# Fitting a nanobody to a DUF4174 domain, one side chain at a time

A protein surface that mixes greasy and charged side chains asks two things of a binder. It must cover the nonpolar groups snugly, and it must give nearby charges either a polar partner or continued access to water. The target here, a DUF4174 domain-containing protein from Aquimarina, poses this problem with a site where tryptophan, leucine and methionine lie among acidic and basic residues.

Target sequence: MKTLILLLTMLPIVSFSQDLDKHRWEDRLILVLADSYKNPKLVKQLKQFKNKSKSLEDRKLIVYQITPNSYQTGIDKNTSTKSNAVYKVYNPSNEDFKIILIGLDGSIKLKSNKVLLSTQIFDQIDQMPMRRQELRIKN

Starting nanobody (VHH): QLQLVESGGGLVQAGGSLRLSCTASGSTGPMGWFRQGPGKEREFVAVISERGNTLYYVDSVKGRFTISRDNAKNTLYLQMNSLKSEDTAVYYCAAFPRRGGSTTYWGKGTRVTVSS

Predicted starting complex, target first:
């Protein structure tokens, strides 16, 4: 395998998990990381996205729930994929709860160990240059 | 290993046009153009999604540059109009992973020099 990965070090990005590489330049990601799918902060965070499907879709947002041993796509109960790799990449210090916003380029745009309002996340995205390009096209 | 070969660089007068091409040895995910000016870091120029339906540009080239791709030919294009001296750089083609892939590939670059 060639070491072409070094050419990406010029971008301000954290190591991007192989499981999530398919989203690069296609989707923005919300990663909700916790010790279990029943973690109170995780549940509270997902509630912020309830009934927001059009707002999420409009911003190309895909939500992931991520635990130490598996992850799920979406805000509802779904099929789990066994993996410890995604959790290790984005929560190496093993915090109780973490939320991360990943931009189209694969870089971290926002992270917090506290639950965020959906409006805080949407406002952050709406200020991004690529989001502004999307809004002009829709005009 | 996927290979990317750029072409179309050269010397052009300010206000002129160039068309860059990048041919991939196989199918790819999203593709993009990056550039590195003298003494500068490599910067993003434009990217196009795998299907060609989503495009992004750095602000400094919007309205002047057009990215496109022909998936039948595995070829990425950059039409550069209204060129400025600030566009002088080596332009690199990049191919990002398809679903199931993990590796970003880079071409060796093609030089564009814009003279006043």
């Amino acid at each position: 395998m060639k070491t072409l990965i070094l050419l990406l070090t010029m971008l301000p990005i954290v190591s991007f998990s192989q499981d999530l590489d398919k989203h690069r330049w296609e989707d923005r990601l919300i990663l909700v990381l916790a010790d279990s799918y029943k973690n109170p902060k995780l549940v509270k965070q997902l509630k912020q996205f309830k009934n927001k499907s059009k707002s999420l879709e409009d911003r190309k947002l895909i939500v992931y729930q991520i635990t130490p041993n598996s992850y799920q796509t979406g805000i509802d109960k779904n099929t789990s994929t066994k993996s410890n790799a995604v959790y290790k990449v984005y929560n190496p210090s093993n915090e109780d709860f973490k939320i991360i916003l990943i931009g189209l380029d694969g870089s971290i745009k926002l992270k917090s160990n506290k639950v965020l309002l959906s409006t805080q996340i949407f406002d952050q995205i709406d200020q991004m240059p690529m989001r502004r390009q999307e809004l002009r096209i829709k005009n | 290993q996927l290979q990317l070969v750029e072409s179309g660089g050269g010397l052009v007068q300010a206000g002129g046009s160039l068309r860059l091409s990048c041919t991939a040895s196989g199918s790819t995910g999203p593709m993009g153009w990056f550039r590195q000016g003298p003494g500068k870091e490599r910067e993003f120029v434009a990217v196009i999604s795998e299907r060609g339906n989503t495009l992004y540009y750095v602000d400094s080239v919007k309205g002047r540059f057009t990215i496109s791709r022909d998936n039948a030919k595995n070829t990425l294009y950059l039409q550069m109009n209204s060129l400025k001296s600030e566009d002088t750089a080596v332009y690199y083609c990049a191919a990002f992973p398809r679903r199931g892939g993990s590796t970003t590939y880079w071409g060796k670059g093609t030089r564009v020099t814009v003279s006043s």

Every structure and every verdict on binding below comes from computation, with no experimental measurement behind it. Residues are numbered sequentially along each chain, without an antibody numbering scheme.

In the starting model, nanobody residues P30, F44, V47 and F96 gather around W25, in a loop of the target. The nanobody's Y56 and Y57 reach a target helix carrying M130, Q133 and E134, while its third binding loop, CDR3, runs past target Q18, D21 and K22. Each mutant is compared with the parent sequence, meaning the best design so far, and all mutations are in the nanobody.

## 1. F96→Q

F96, near the start of CDR3, rests against target R24 and W25. Glutamine replaces its aromatic ring with a flexible polar amide.

The mutant comes out far behind in the prediction, and the model cannot place it on the target with confidence. A flat ring suits the faces of both tryptophan and arginine, and the amide probably cannot reproduce that packing. F96 stays.

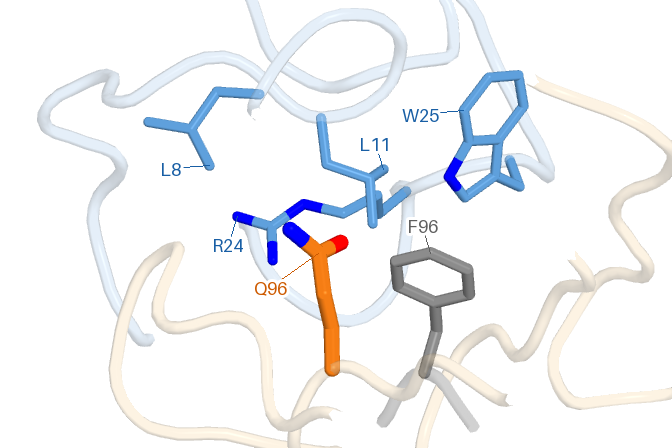
F96→Q near target R24 and W25, with the old side chain in gray, the new one in orange and target residues in blue. Here and below, any dashes link polar atoms that lie close in one sampled model; the text counts only contacts that most of the models share.

## 2. P97→A

P97 lies against D21 in a target helix. Alanine is smaller and lifts the restraint that proline puts on the backbone.

The predicted effect is neutral. The nanobody shifts, and A97 only grazes target D21 and K22, which suggests that the proline's contact contributes little. With nothing gained, the parent sequence keeps P97.

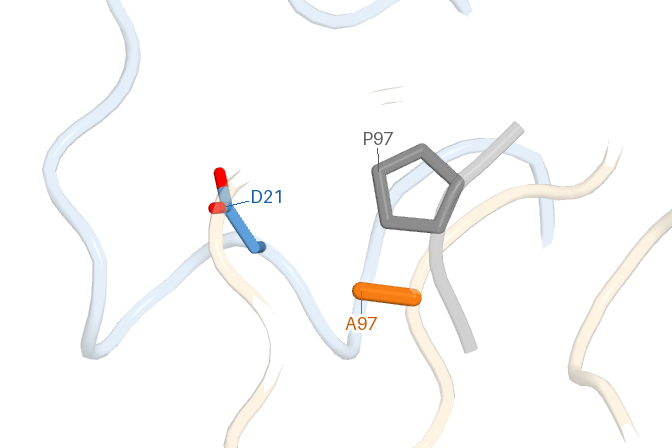
P97→A beside target D21.

## 3. R99→N

R99 touches target K22, bringing positive charges close together. Asparagine is shorter and uncharged.

The modelled interaction is about as strong as before. N99 has no lasting contact with the target, and in a shifted pose nanobody T104 gains a hydrogen bond to target R24 while nanobody S102 leaves target Q18. These gains and losses may simply cancel, and R99 is retained.

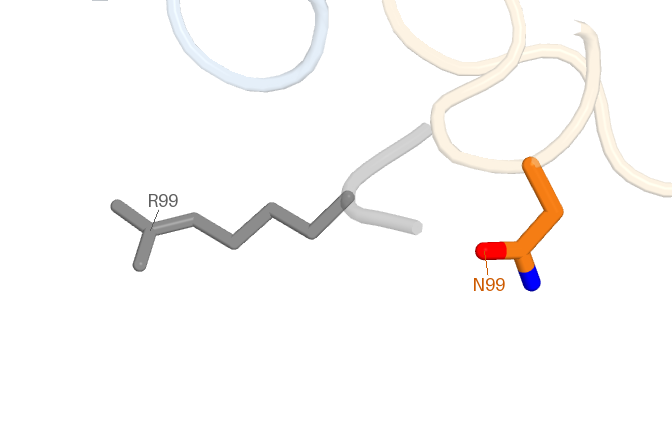
R99→N, with the parent nanobody laid onto the mutant's pose and no target residue near enough to draw.

## 4. F96→I

Isoleucine puts a branched hydrocarbon where the ring of F96 meets target R24 and W25.

The modelled interface deteriorates sharply, leaving no reliable arrangement of the complex. Hydrophobicity alone seems insufficient here, perhaps because isoleucine lacks the reach and flat face of phenylalanine. The mutation is dropped.

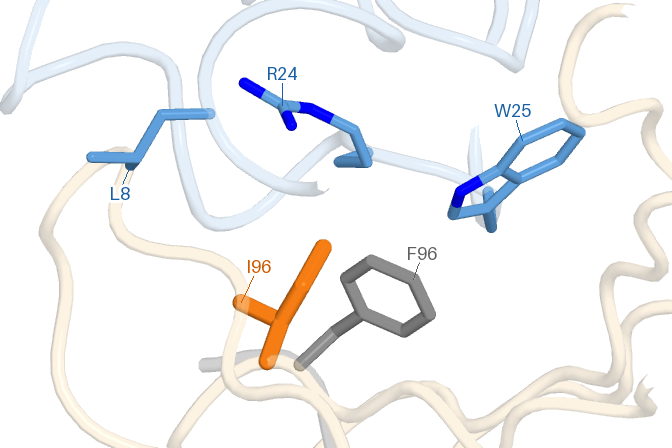
F96→I with target L8, R24 and W25.

## 5. S49→T

S49 makes only glancing contact with E26, the target loop residue next to W25. Threonine keeps the hydroxyl and adds a methyl group.

This mutant comes out ahead in the prediction. T49 now sits against target E26, so the extra carbon plausibly fills a small gap while the side chain stays polar enough for an acidic neighbour. T49 joins the parent sequence.

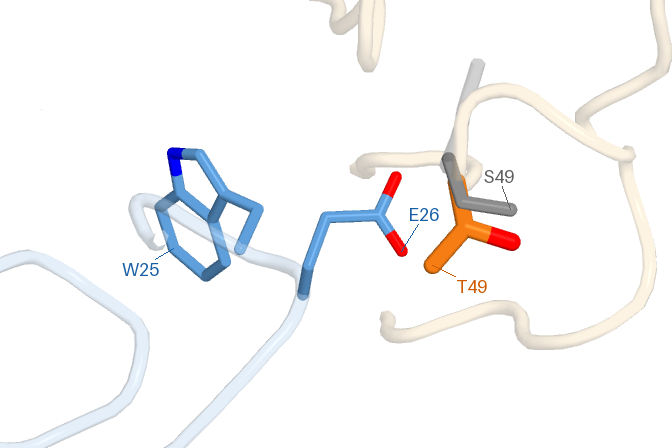
S49→T next to target W25 and E26.

## 6. F96→E

Glutamate brings a negative charge to the spot where F96 contacts target W25 and the positively charged R24.

The predicted effect is strongly negative. No trustworthy pose emerges, so there is no evidence of a salt bridge to the arginine. Any attraction is probably outweighed by losing the ring and stripping water from a carboxylate. The parent sequence is unchanged.

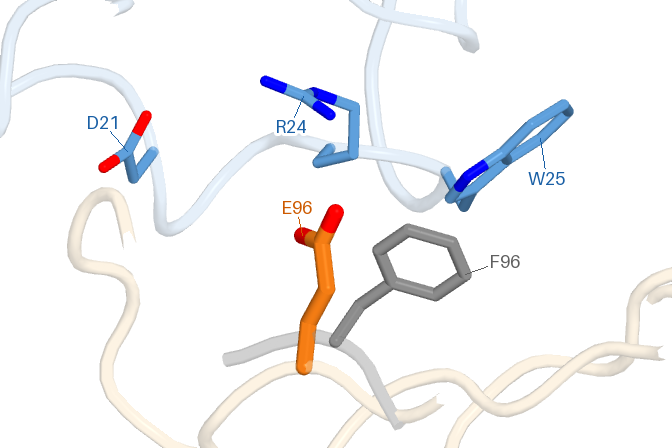
F96→E laid onto the parent's pose, with target D21, R24 and W25.

## 7. F96→L

Leucine offers target R24 and W25 a nonpolar side chain that branches at the same carbon as the F96 they pack against.

The modelled interaction gets much weaker, and the nanobody's placement becomes uncertain. Together with isoleucine, this points to a need for the ring's size or aromatic character. F96 remains.

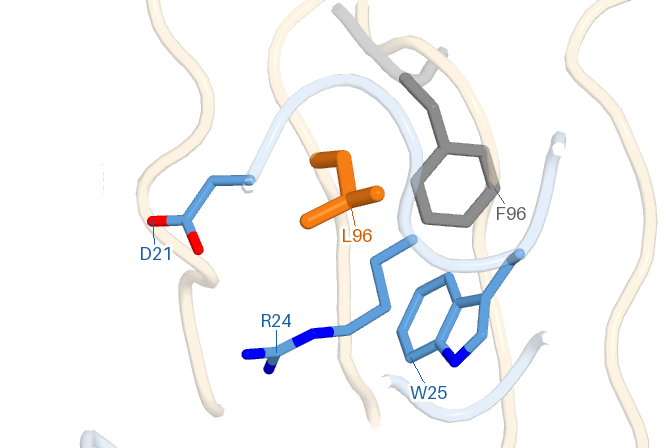
F96→L among target D21, R24 and W25.

## 8. Y56→M

Y56 packs against target L104, M130 and E134, and also hydrogen-bonds to E134. Methionine is flexible and nonpolar, with no hydroxyl.

In the prediction, the mutant falls far behind, with no dependable binding geometry. Tyrosine probably suits this mixed patch because its ring covers the greasy residues while its hydroxyl serves the acid. Methionine removes both features, so their shares cannot be separated. Y56 is kept.

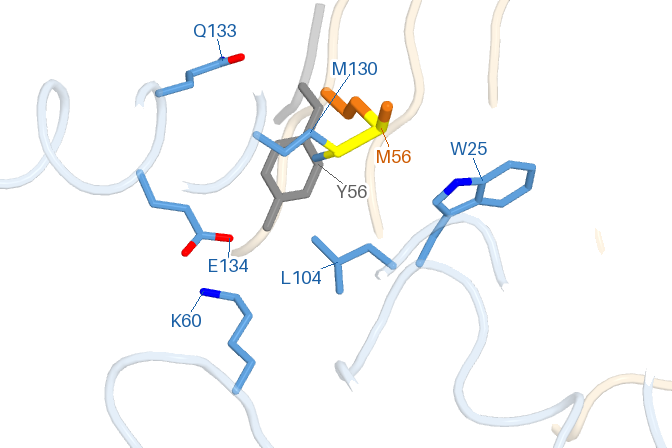
Y56→M with target residues including L104, M130 and E134.

## 9. F96→N

Asparagine substitutes a short, planar amide for the ring lying against target R24 and W25.

The predicted effect is large and negative, and the model settles on no convincing complex. As with glutamine, a polar amide appears unable to stand in for a broad aromatic surface. The mutation is discarded.

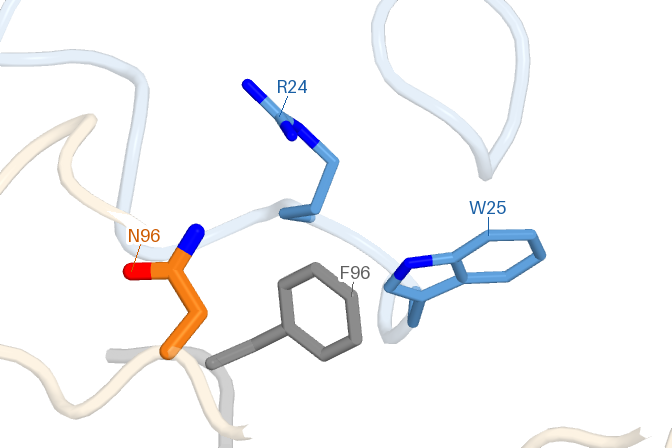
F96→N superimposed on the parent's pose, beside target R24 and W25.

## 10. T49→K

T49 leans on the acidic target residue E26. Lysine is much longer and carries a positive charge.

The modelled interface deteriorates badly. K49 does form a salt bridge with target E26, but it also approaches the positive target K60. Nanobody P30 loses its contact with target E26, as does nanobody S102 with target Q18. Repulsion and disturbed packing probably cost more than the bridge returns, a reason to check all the neighbours of any new charge. T49 stays.

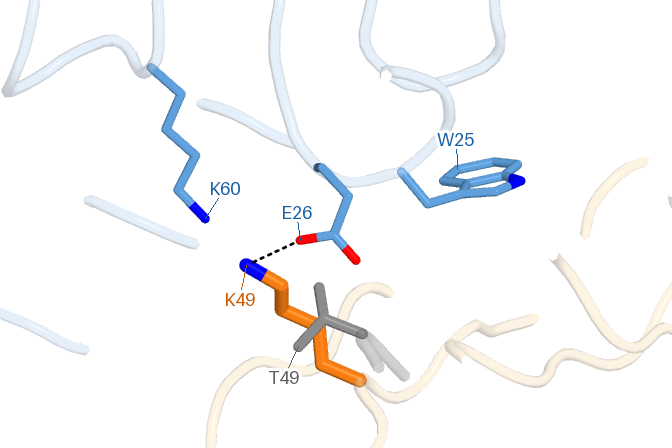
T49→K with target W25, E26 and K60.

## 11. T54→V

T54 just brushes K60, in a target loop. Valine has nearly the same shape, with a methyl in place of the hydroxyl.

The mutant comes out far behind in the prediction and cannot be positioned reliably. So faint an original contact does not explain so large a loss. The hydroxyl may matter near the lysine's charge, or may support the nanobody's own loop. Valine is not carried forward.

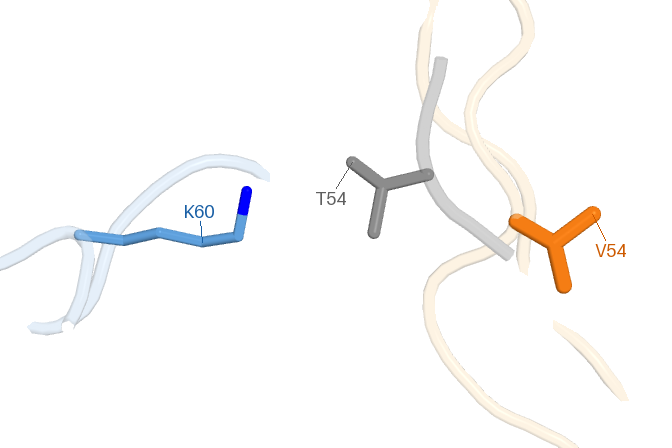
V54 from T54→V laid onto the parent's pose, near target K60.

## 12. V47→T

V47 is part of the cluster around target W25. Threonine preserves its branching but trades a methyl for a hydroxyl.

The modelled interaction gets weaker. T47 still touches target W25, and nanobody Y56 now does too, so lost contacts are not the explanation. More likely, a hydroxyl is a poorer neighbour for the tryptophan ring than a methyl. The parent sequence keeps V47.

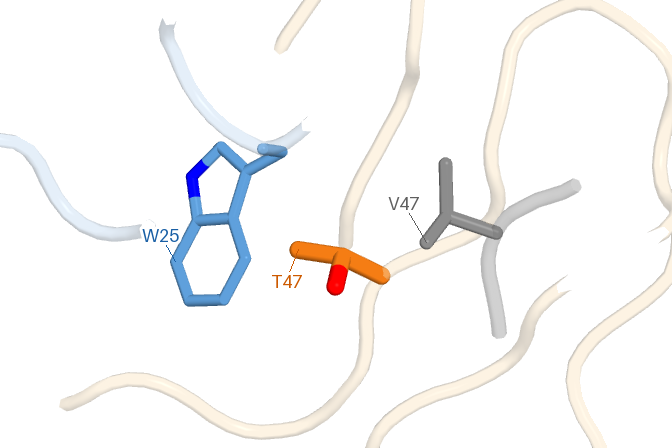
V47→T against target W25.

## 13. F96→I

Isoleucine again replaces the ring that contacts target R24 and W25, this time in a parent sequence carrying T49.

Once more the predicted effect is strongly negative, with no credible pose. Threonine at position 49 evidently cannot make up for the missing aromatic packing, and F96 is retained.

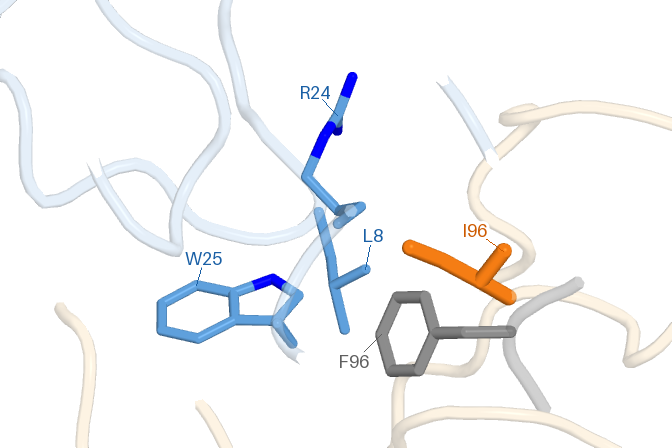
F96→I near target L8, R24 and W25.

## 14. T54→N

T54 sits at the edge of contact with target K60. Asparagine is also polar, but carries its amide farther from the backbone.

The modelled interface improves. N54 hydrogen-bonds to target K60, while the pose shifts and nanobody S102 comes away from target Q18. The amide oxygen probably reaches a lysine that threonine could hardly touch and to which valine's side chain could offer no hydrogen bond. N54 enters the parent sequence alongside T49.

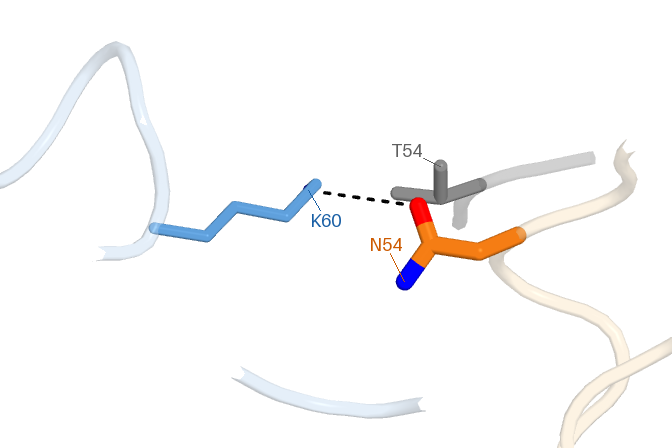
T54→N beside target K60.

## 15. G101→N

G101, in CDR3, lightly touches Q18 and D21 on a target helix. Asparagine adds a polar side chain and narrows the backbone's freedom.

The mutant comes out ahead in the prediction. N101 merely skims target Q18, so its contacts do not account for the gain, although an effect on loop shape is possible. N101 is carried forward.

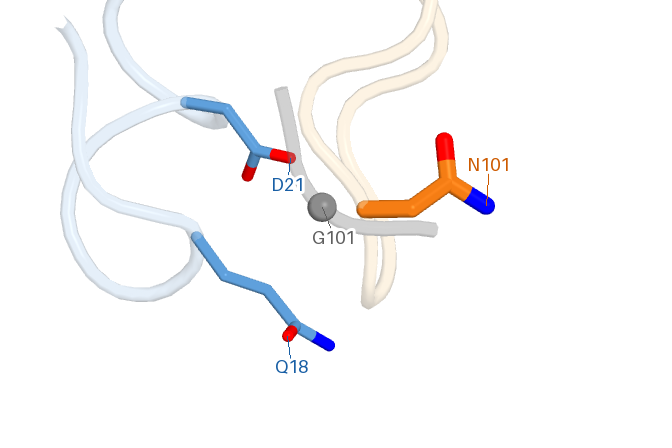
G101→N near target Q18 and D21.

## The resulting design

The best design of the series carries S49→T/T54→N/G101→N.

Final sequence: QLQLVESGGGLVQAGGSLRLSCTASGSTGPMGWFRQGPGKEREFVAVITERGNNLYYVDSVKGRFTISRDNAKNTLYLQMNSLKSEDTAVYYCAAFPRRGNSTTYWGKGTRVTVSS

It comes out far ahead of the start in the prediction, although confidence in its modelled interface is only moderate. The cluster around target W25 persists, while CDR3 sits differently. Nanobody R98 now packs against target K22 and E26 and hydrogen-bonds to the K22 backbone, and nanobody P97, R99 and S102 no longer make steady contacts.

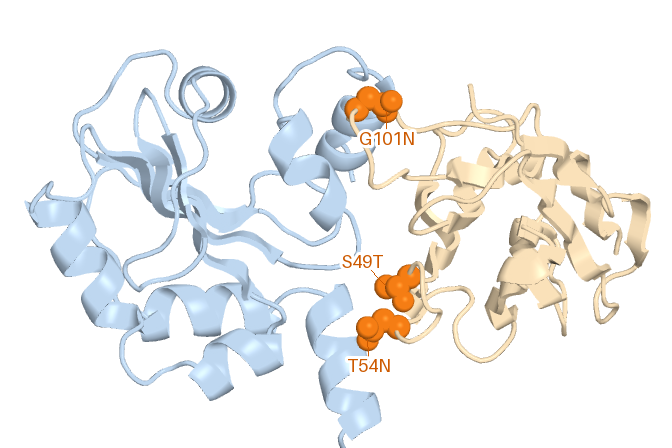
The whole final complex, with the target in pale blue, the nanobody in pale orange and the side chains changed by S49→T/T54→N/G101→N as orange spheres.

## What this target wants from a binder

The predictions favor an aromatic and nonpolar core. Nanobody position 96 does best with phenylalanine against target R24 and W25, though no other aromatic residue is tested. Position 47 prefers valine to its polar counterpart, and tyrosine at 56 suits target L104, M130 and E134. Nanobody P30 and F44 also line target W25 but are never varied.

Around that core, the models favor compact, uncharged polar side chains: threonine at 49 against target E26, asparagine at 54 for target K60 and, for less clear reasons, asparagine at 101. Positions 97 and 99 each tolerate the one replacement tried.

The predictions argue against removing the rings at 96 or 56, adding a hydroxyl at 47, making 54 nonpolar, or placing a long positive side chain at 49, where reaching target E26 also means approaching target K60.